A binder to this site on an SRPBCC family protein from Halobacteriales faced a mixed chemical problem: covering a largely nonpolar surface, rich in glycine, alanine, valine and leucine, while satisfying exposed backbone groups and nearby arginines. All structures and binding outcomes here came from computational prediction, not from measurement.

Target sequence: MASLPRIERTPDGRRLVVDRVVGADADTVWRTLTDTEQWPEWGPSVTAVRSRHRYVEPGARGEVQVAGGPWIPFEVETCGNYRWTWRVAEIPATGHAVTPLGEDRSRVAFEIPLLAGGYAVVCHRALDRIASIAENDELSTE

Starting minibinder sequence: MKREKIEMNEEDKEYAEIAKEIVEEELEERKRDGLPIDTLPFELAFQYMAATYGGDFAEEYMEAIDEILNQ

Computed backbone of the complex, before any changes:
């Protein structure tokens, strides 16, 4: 279900995109992406998050802890219409997007600045974890 | 607590090789066209790769990129 990395045009310019299909509806996947409490569960390099906002919002600020080490500041730039972007260490970082594919299927994508393209292999694992979380969440909701 | 490093499987290796090729092509294009190349995105990618898969992999990736930067 995961596609190979490719260059695509995004609202922020050309990016290296990696994506996959997830067996959950778009709102469930969106919740997984925007719930900062879930980031350590799906972000392989993220061990903790500090944020005043549980869910991503435009202008939200906080810090992420990488590999149990340094805390790196972030600021959410855009968030809406199933897409959000941020700056990390004051430079543009990943975009995150969800595309509905039907009632119980969606496509989730990371949009990676081209010169940070090596991050694609980390995002590949993150996509698997996002899929697992979102699919289990949909099954668990009452 | 620290997260255990992930062992790269064959799919991860394929992703890494394709992503590296794409980055290498972009770098060569920017050098050819005289466009600026900011190194901070490489440094951040390196940190996350090392955190996830270990330093040996991340260093091997960066060596390939450095070869292009120094041509």
């Amino acid at each position: 279900m995961a596609s190979l990395p490719r260059i695509e045009r995004t609202p922020d310019g050309r990016r290296l995109v990696v994506d996959r299909v997830v067996g959950a509806d778009a709102d469930t996947v969106w919740r997984t992406l925007t719930d900062t409490e879930q980031w350590p569960e799906w972000g392989p390099s993220v061990t903790a998050v500090r944020s005043r906002h549980r869910y991503v919002e435009p202008g939200a600020r906080g810090e992420v802890q990488v590999a149990g080490g340094p805390w790196i500041p972030f600021e959410v730039e855009t968030c809406g219409n199933y897409r959000w972007t941020w700056r990390v260490a004051e430079i543009p970082a990943t975009g995150h997007a969800v595309t509905p594919l039907g009632e119980d299927r969606s496509r989730v994508a990371f949009e990676i600045p081209l010169l940070a393209g090596g991050y694609a292999v980390v995002c590949h694992r993150a996509l698997d974890r996002i899929a697992s979380i979102a699919e289990n969440d949909e099954l668990s909701t009452e | 607590m620290k997260r255990e490093k992930i062992e790269m499987n064959e799919e991860d290796k394929e992703y890494a090789e394709i992503a590296k090729e794409i980055v290498e092509e972009e770098l060569e294009e920017r050098k050819r066209d005289g466009l600026p190349i900011d190194t901070l995105p490489f440094e951040l990618a390196f940190q996350y790769m090392a955190a996830t898969y270990g330093g040996d992999f991340a260093e091997e990736y960066m060596e390939a990129i450095d070869e292009i930067l120094n041509q």

The 71-residue binder met the target with an N-terminal loop and three helices. Each mutant was made from, and compared with, the best binder so far, called the template.

The first mutant, R30L+L44R, changed Arg30 in helix 1, which lay against target Leu115, and Leu44 in helix 2, against target Ile91. It was predicted to destabilize the complex. Leu30 met target Arg14 instead, while Arg44 stayed on Ile91. A charge on that nonpolar patch may have been costly, though neither substitution was tested alone.

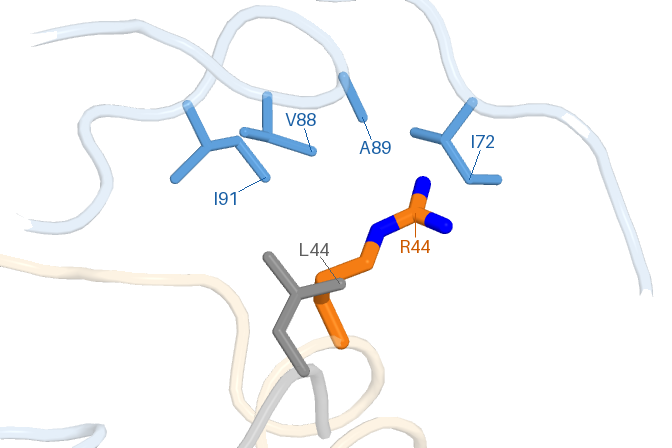
L44R beside target Ile72, Val88, Ala89 and Ile91, with the old side chain gray, the new one orange and target residues blue. Dashes in these pictures mark polar contacts in a single prediction; a bond that most other predictions lack is treated as absent in the text.

In I6H+F57W, loop residue Ile6 had rested on target Arg125, and Phe57 in helix 3 on target Val121. The pair was computed to be unfavorable. His6 found no steady partner and Trp57 only grazed target Gly118 and Val121, suggesting that neither ring replaced the original packing.

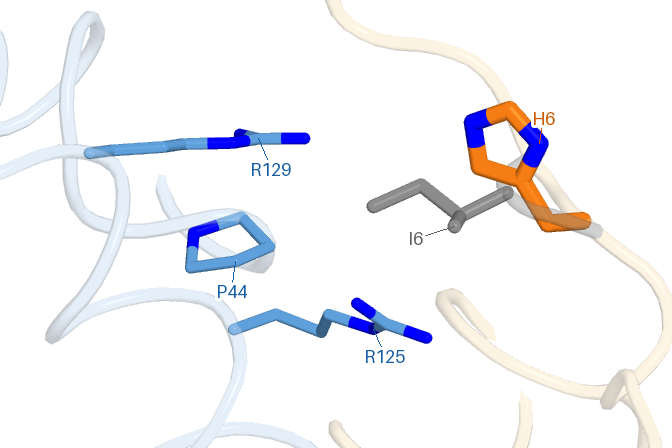
I6H near target Pro44, Arg125 and Arg129.

M1F+R3L altered the same loop, where Met1 brushed target Thr47 and Arg3 hydrogen-bonded to the backbone of target Pro40, Gly43, Pro44 and Val46, near Arg129. Predicted stability hardly changed, and the template stayed. Phe1 settled on target Gly68 and Leu3 on target Ala67; this packing and reduced charge repulsion perhaps offset the lost hydrogen bonds.

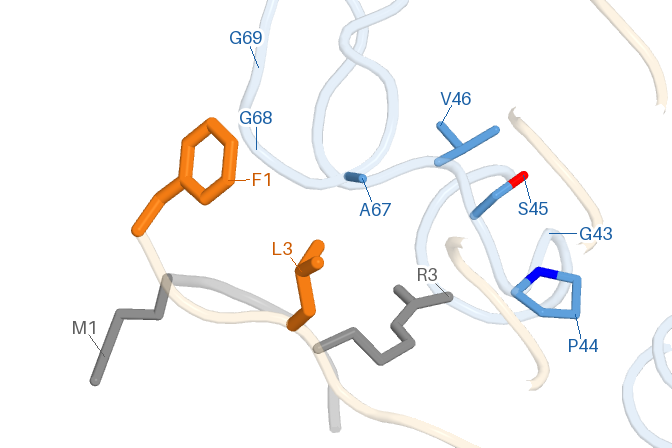
M1F+R3L with target Gly43 to Val46 and Ala67 to Gly69.

A51I enlarged a helix 2 alanine that touched target Ser45 and Ala67. The computed effect was unfavorable. Ile51 reached target Val66 and Ala67, but binder Thr52 left target Pro44, so the branched side chain probably disturbed the local fit.

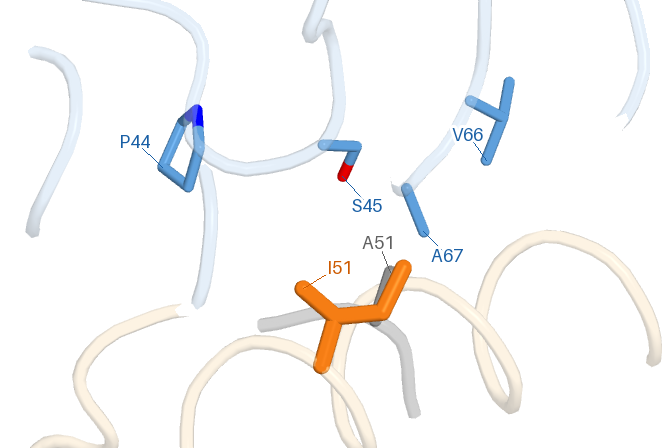
A51I among target Pro44, Ser45, Val66 and Ala67.

R30Y replaced the arginine lying on target Leu115 and was predicted to destabilize the complex greatly. Tyr30 met target Leu114 instead, while binder Val23 and Pro41 lost target Gly117 and Leu115, respectively. Despite new contacts elsewhere, the rigid ring seemingly fitted less well than a flexible chain.

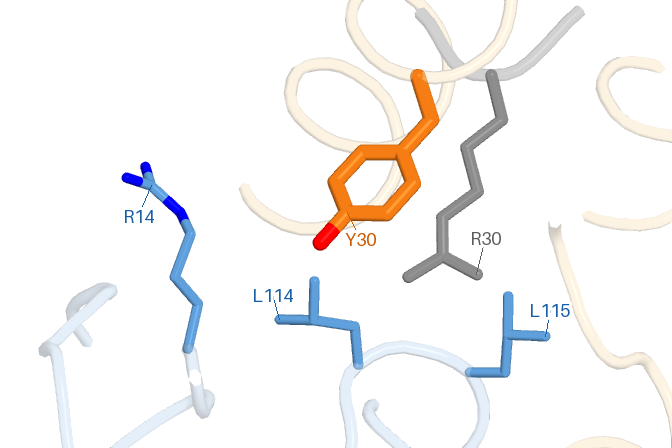
R30Y beside target Arg14, Leu114 and Leu115.

D12N+V23A changed two helix 1 residues: Asp12, salt-bridged to target Arg125, and Val23, seated on target Gly117. This was computed to be highly unfavorable. The mutant could not be placed reliably on the target, so lost charge pairing and reduced packing remained only possible explanations.

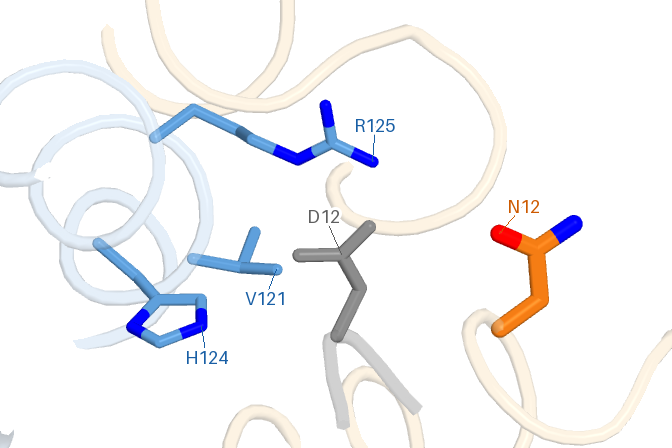
D12N, overlaid on the template's pose, near target Val121, His124 and Arg125.

R3K+I22V changed the loop arginine that bonded to target backbone, along with Ile22 in helix 1, which contacted target Pro5, Ile7 and Leu16. Predicted to stabilize the complex, this mutant became the template. Lys3 kept the bonds to target Pro40, Gly43 and Val46 and leaned on Thr47, while Val22 retained target Ile7. Binder Tyr15 gained a hydrogen bond to target His124. The smaller side chains may together have let the binder settle better.

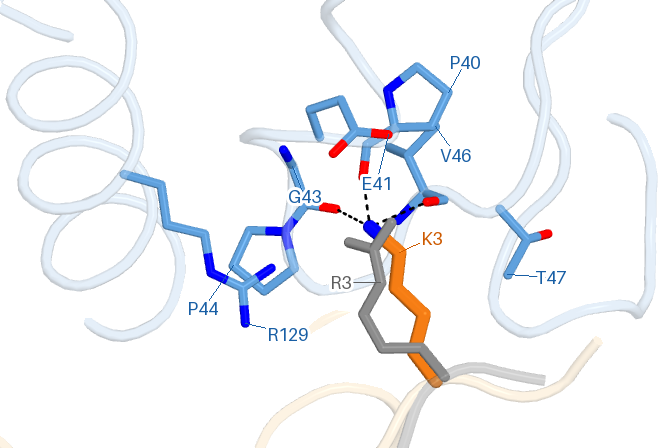
R3K with target Pro40, Gly43, Pro44, Val46, Thr47 and Arg129.

Y48G removed a helix 2 ring that lay against target Ser45, Val66 and Tyr119. The substitution was computed to be favorable and was carried forward. Gly48 scarcely reached the target, and binder Tyr53 lost target Val122. The contacts did not explain the gain, especially as glycine usually weakens helices.

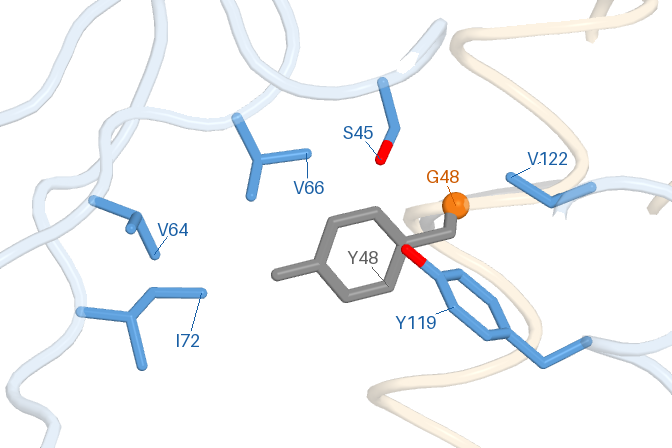
Y48G near target Ser45, Val66, Tyr119 and Val122.

A19L+E29D involved light contacts from helix 1, those of Ala19 with target Leu16, Gly117, Gly118 and Ala120, and of Glu29 with target Arg14. A large destabilization was predicted. Leu19 pressed into the surface from target Pro5 to Val121, Asp29 had no steady partner, and binder Glu14 and Ile18 lost target Leu4. The leucine may have wedged the helix out of position.

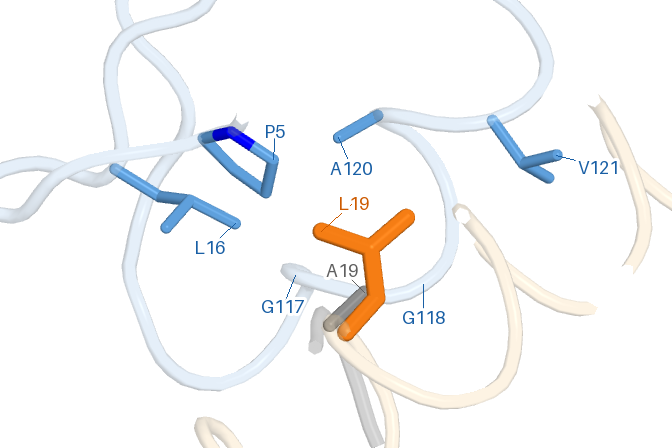
A19L among target Pro5, Leu16, Gly117, Gly118, Ala120 and Val121.

Before E26D+F42Y, Glu26 in helix 1 lay along target Leu114 and Leu115, and Phe42 in helix 2 also touched Leu115. The combination was computed to be very unfavorable. Asp26 contacted target Ile7 and paired with Arg14, while Tyr42 lost steady contact. The salt bridge apparently could not repay the lost leucine packing.

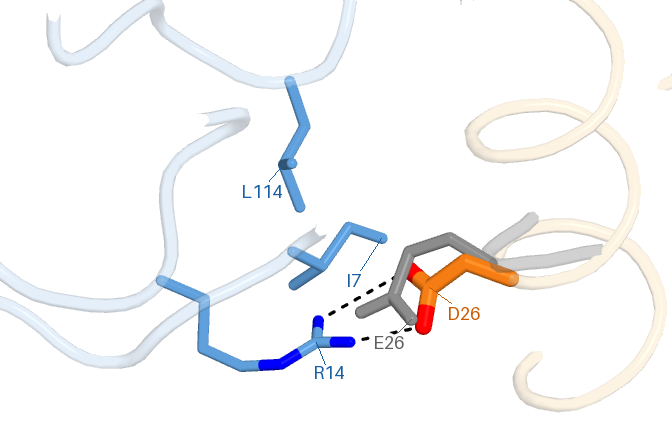
E26D near target Ile7, Arg14 and Leu114, with the template overlaid on the mutant's pose.

A45M lengthened a helix 2 alanine nestled against target Ala116 and Tyr119. It was predicted to destabilize the complex. Met45 added target Gly118, but binder Pro41 came away from target Leu115 and Ala116, as though the added bulk propped the helix up.

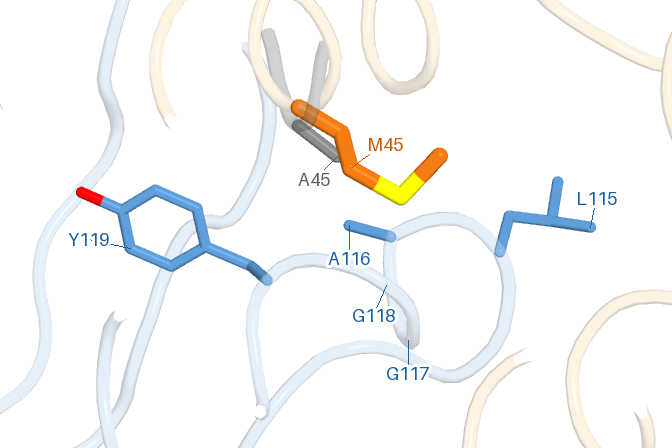
A45M beside target Leu115 to Tyr119.

D12W+Q47L replaced the aspartate paired with target Arg125 and a helix 2 glutamine that skimmed target Val66 and Ile72. The computed result was strongly unfavorable. Trp12 lay on target His124 and Arg125 without a salt bridge, and Leu47 remained peripheral. Losing the charge pair was a plausible cause, although it was not isolated.

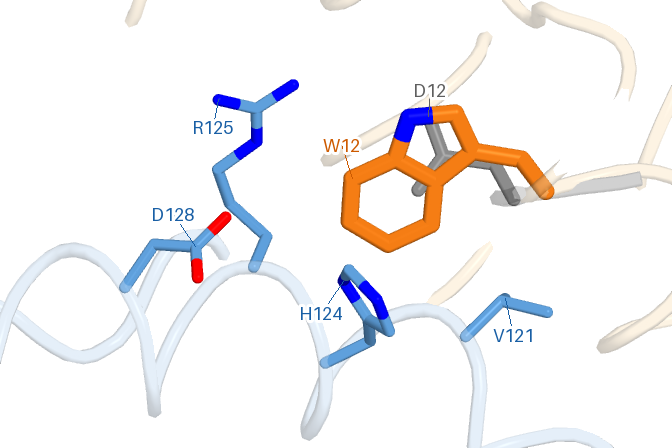
D12W with target Val121, His124, Arg125 and Asp128.

In M1N+E11R, binder Met1 had no steady partner, and Glu11 in helix 1 rested on target His124. The pair was predicted to stabilize the complex and entered the template. Asn1 only brushed target Thr47, whereas Arg11 lay on target Met1 and hydrogen-bonded to the backbone of target Ala2. Binder Tyr15 also bonded to that backbone, giving up its bond to target His124 as binder Asp12 gained one. Engaging the target's N-terminus likely helped.

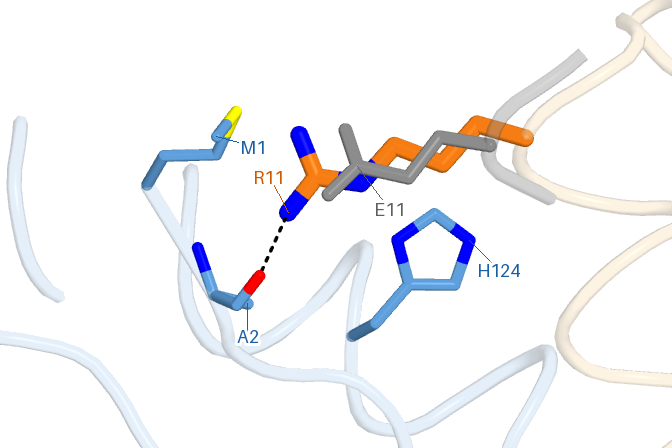
E11R near target Met1, Ala2 and His124.

I6L+F42Y changed the residues resting on target Arg125 and Leu115, respectively. Severe destabilization was predicted. No dependable binding pose emerged, so contacts could not explain the effect of these conservative substitutions.

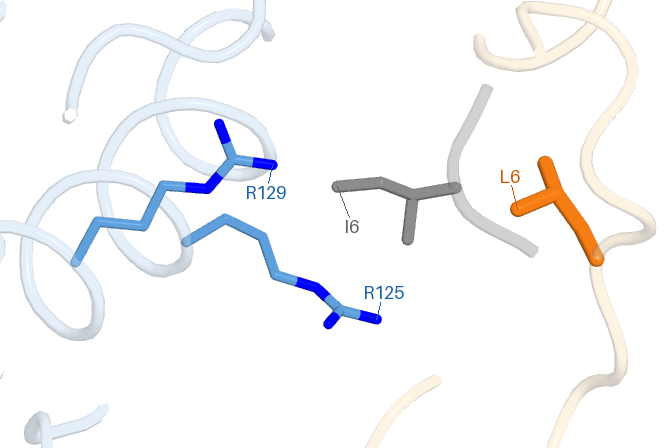
I6L, overlaid on the template's pose, beside target Arg125 and Arg129.

E26D alone shortened a glutamate that now both paired with target Arg14 and lay along Leu114 and Leu115. It was computed to be highly unfavorable. Asp26 held no steady contact, and binder Met49 lost target Val121. Since the charge was unchanged, the position probably depended on glutamate's reach.

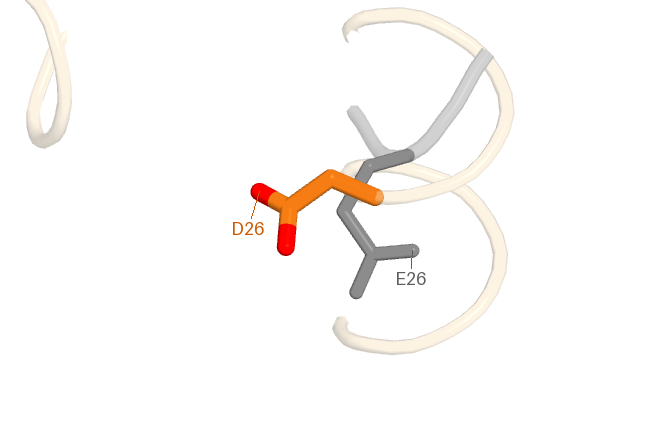
E26D, with the template overlaid on the mutant's pose and no target residue close enough to draw.

F42Y+M49L altered helix 2, where Phe42 touched target Leu115 and Met49 covered target Gly118 and Val121. The mutant was predicted to destabilize the complex. Leu49 kept those partners, but Tyr42 only grazed Leu115, and binder Leu44 and Phe57 lost target Ala89 and Val121, respectively. A hydroxyl may have suited the nonpolar contact poorly, though F42Y was never tested alone.

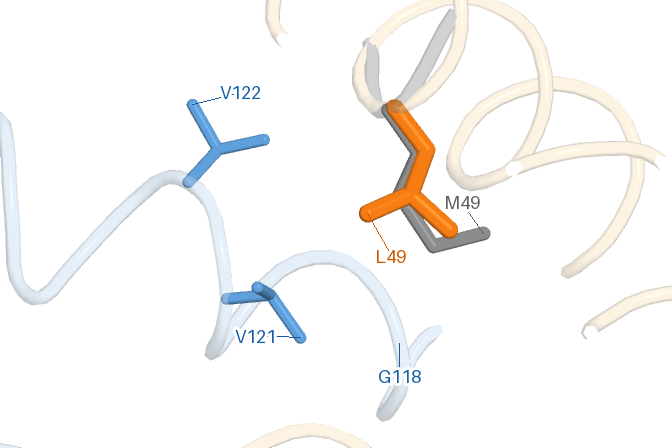
M49L beside target Gly118, Val121 and Val122.

The best design carried M1N+R3K+E11R+I22V+Y48G. Its interface was confidently modelled and computed to be far more favorable than that of the start.

Final sequence: NKKEKIEMNERDKEYAEIAKEVVEEELEERKRDGLPIDTLPFELAFQGMAATYGGDFAEEYMEAIDEILNQ

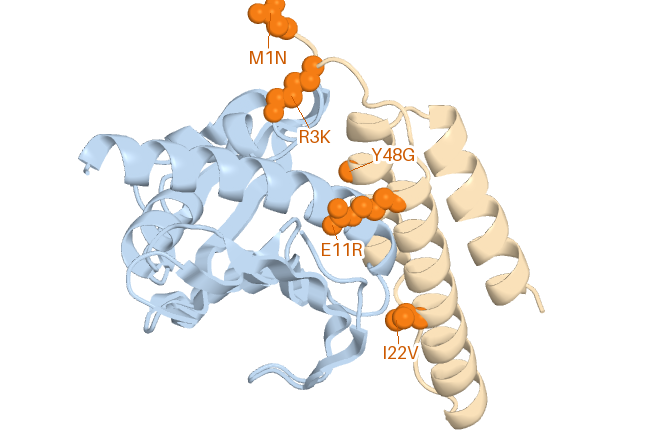
The final complex, with the target pale blue, the binder pale orange and side chains that differ from the start as orange spheres.

Overall, the predictions favored a close nonpolar fit over target Leu114 to Val121, supplied by binder Val23, Pro41, Phe42, Ala45, Met49 and Phe57, with Leu44 on target Ile91. Polar anchors surrounded this core: Lys3 on the target backbone around Gly43, Arg11 and Tyr15 on the target's N-terminus, an acidic residue at 12 facing target Arg125, and a full-length glutamate at 26 spanning target Arg14, Leu114 and Leu115.

The predictions also favored small residues at binder positions 45, 48 and 51, and argued against aspartate at 26 or tyrosine at 30. Less certainly, because the evidence came from paired substitutions, they favored keeping Ile6 and Asp12, using valine at 22, and avoiding bulk at 19, a hydroxyl at 42 or a positive charge at 44.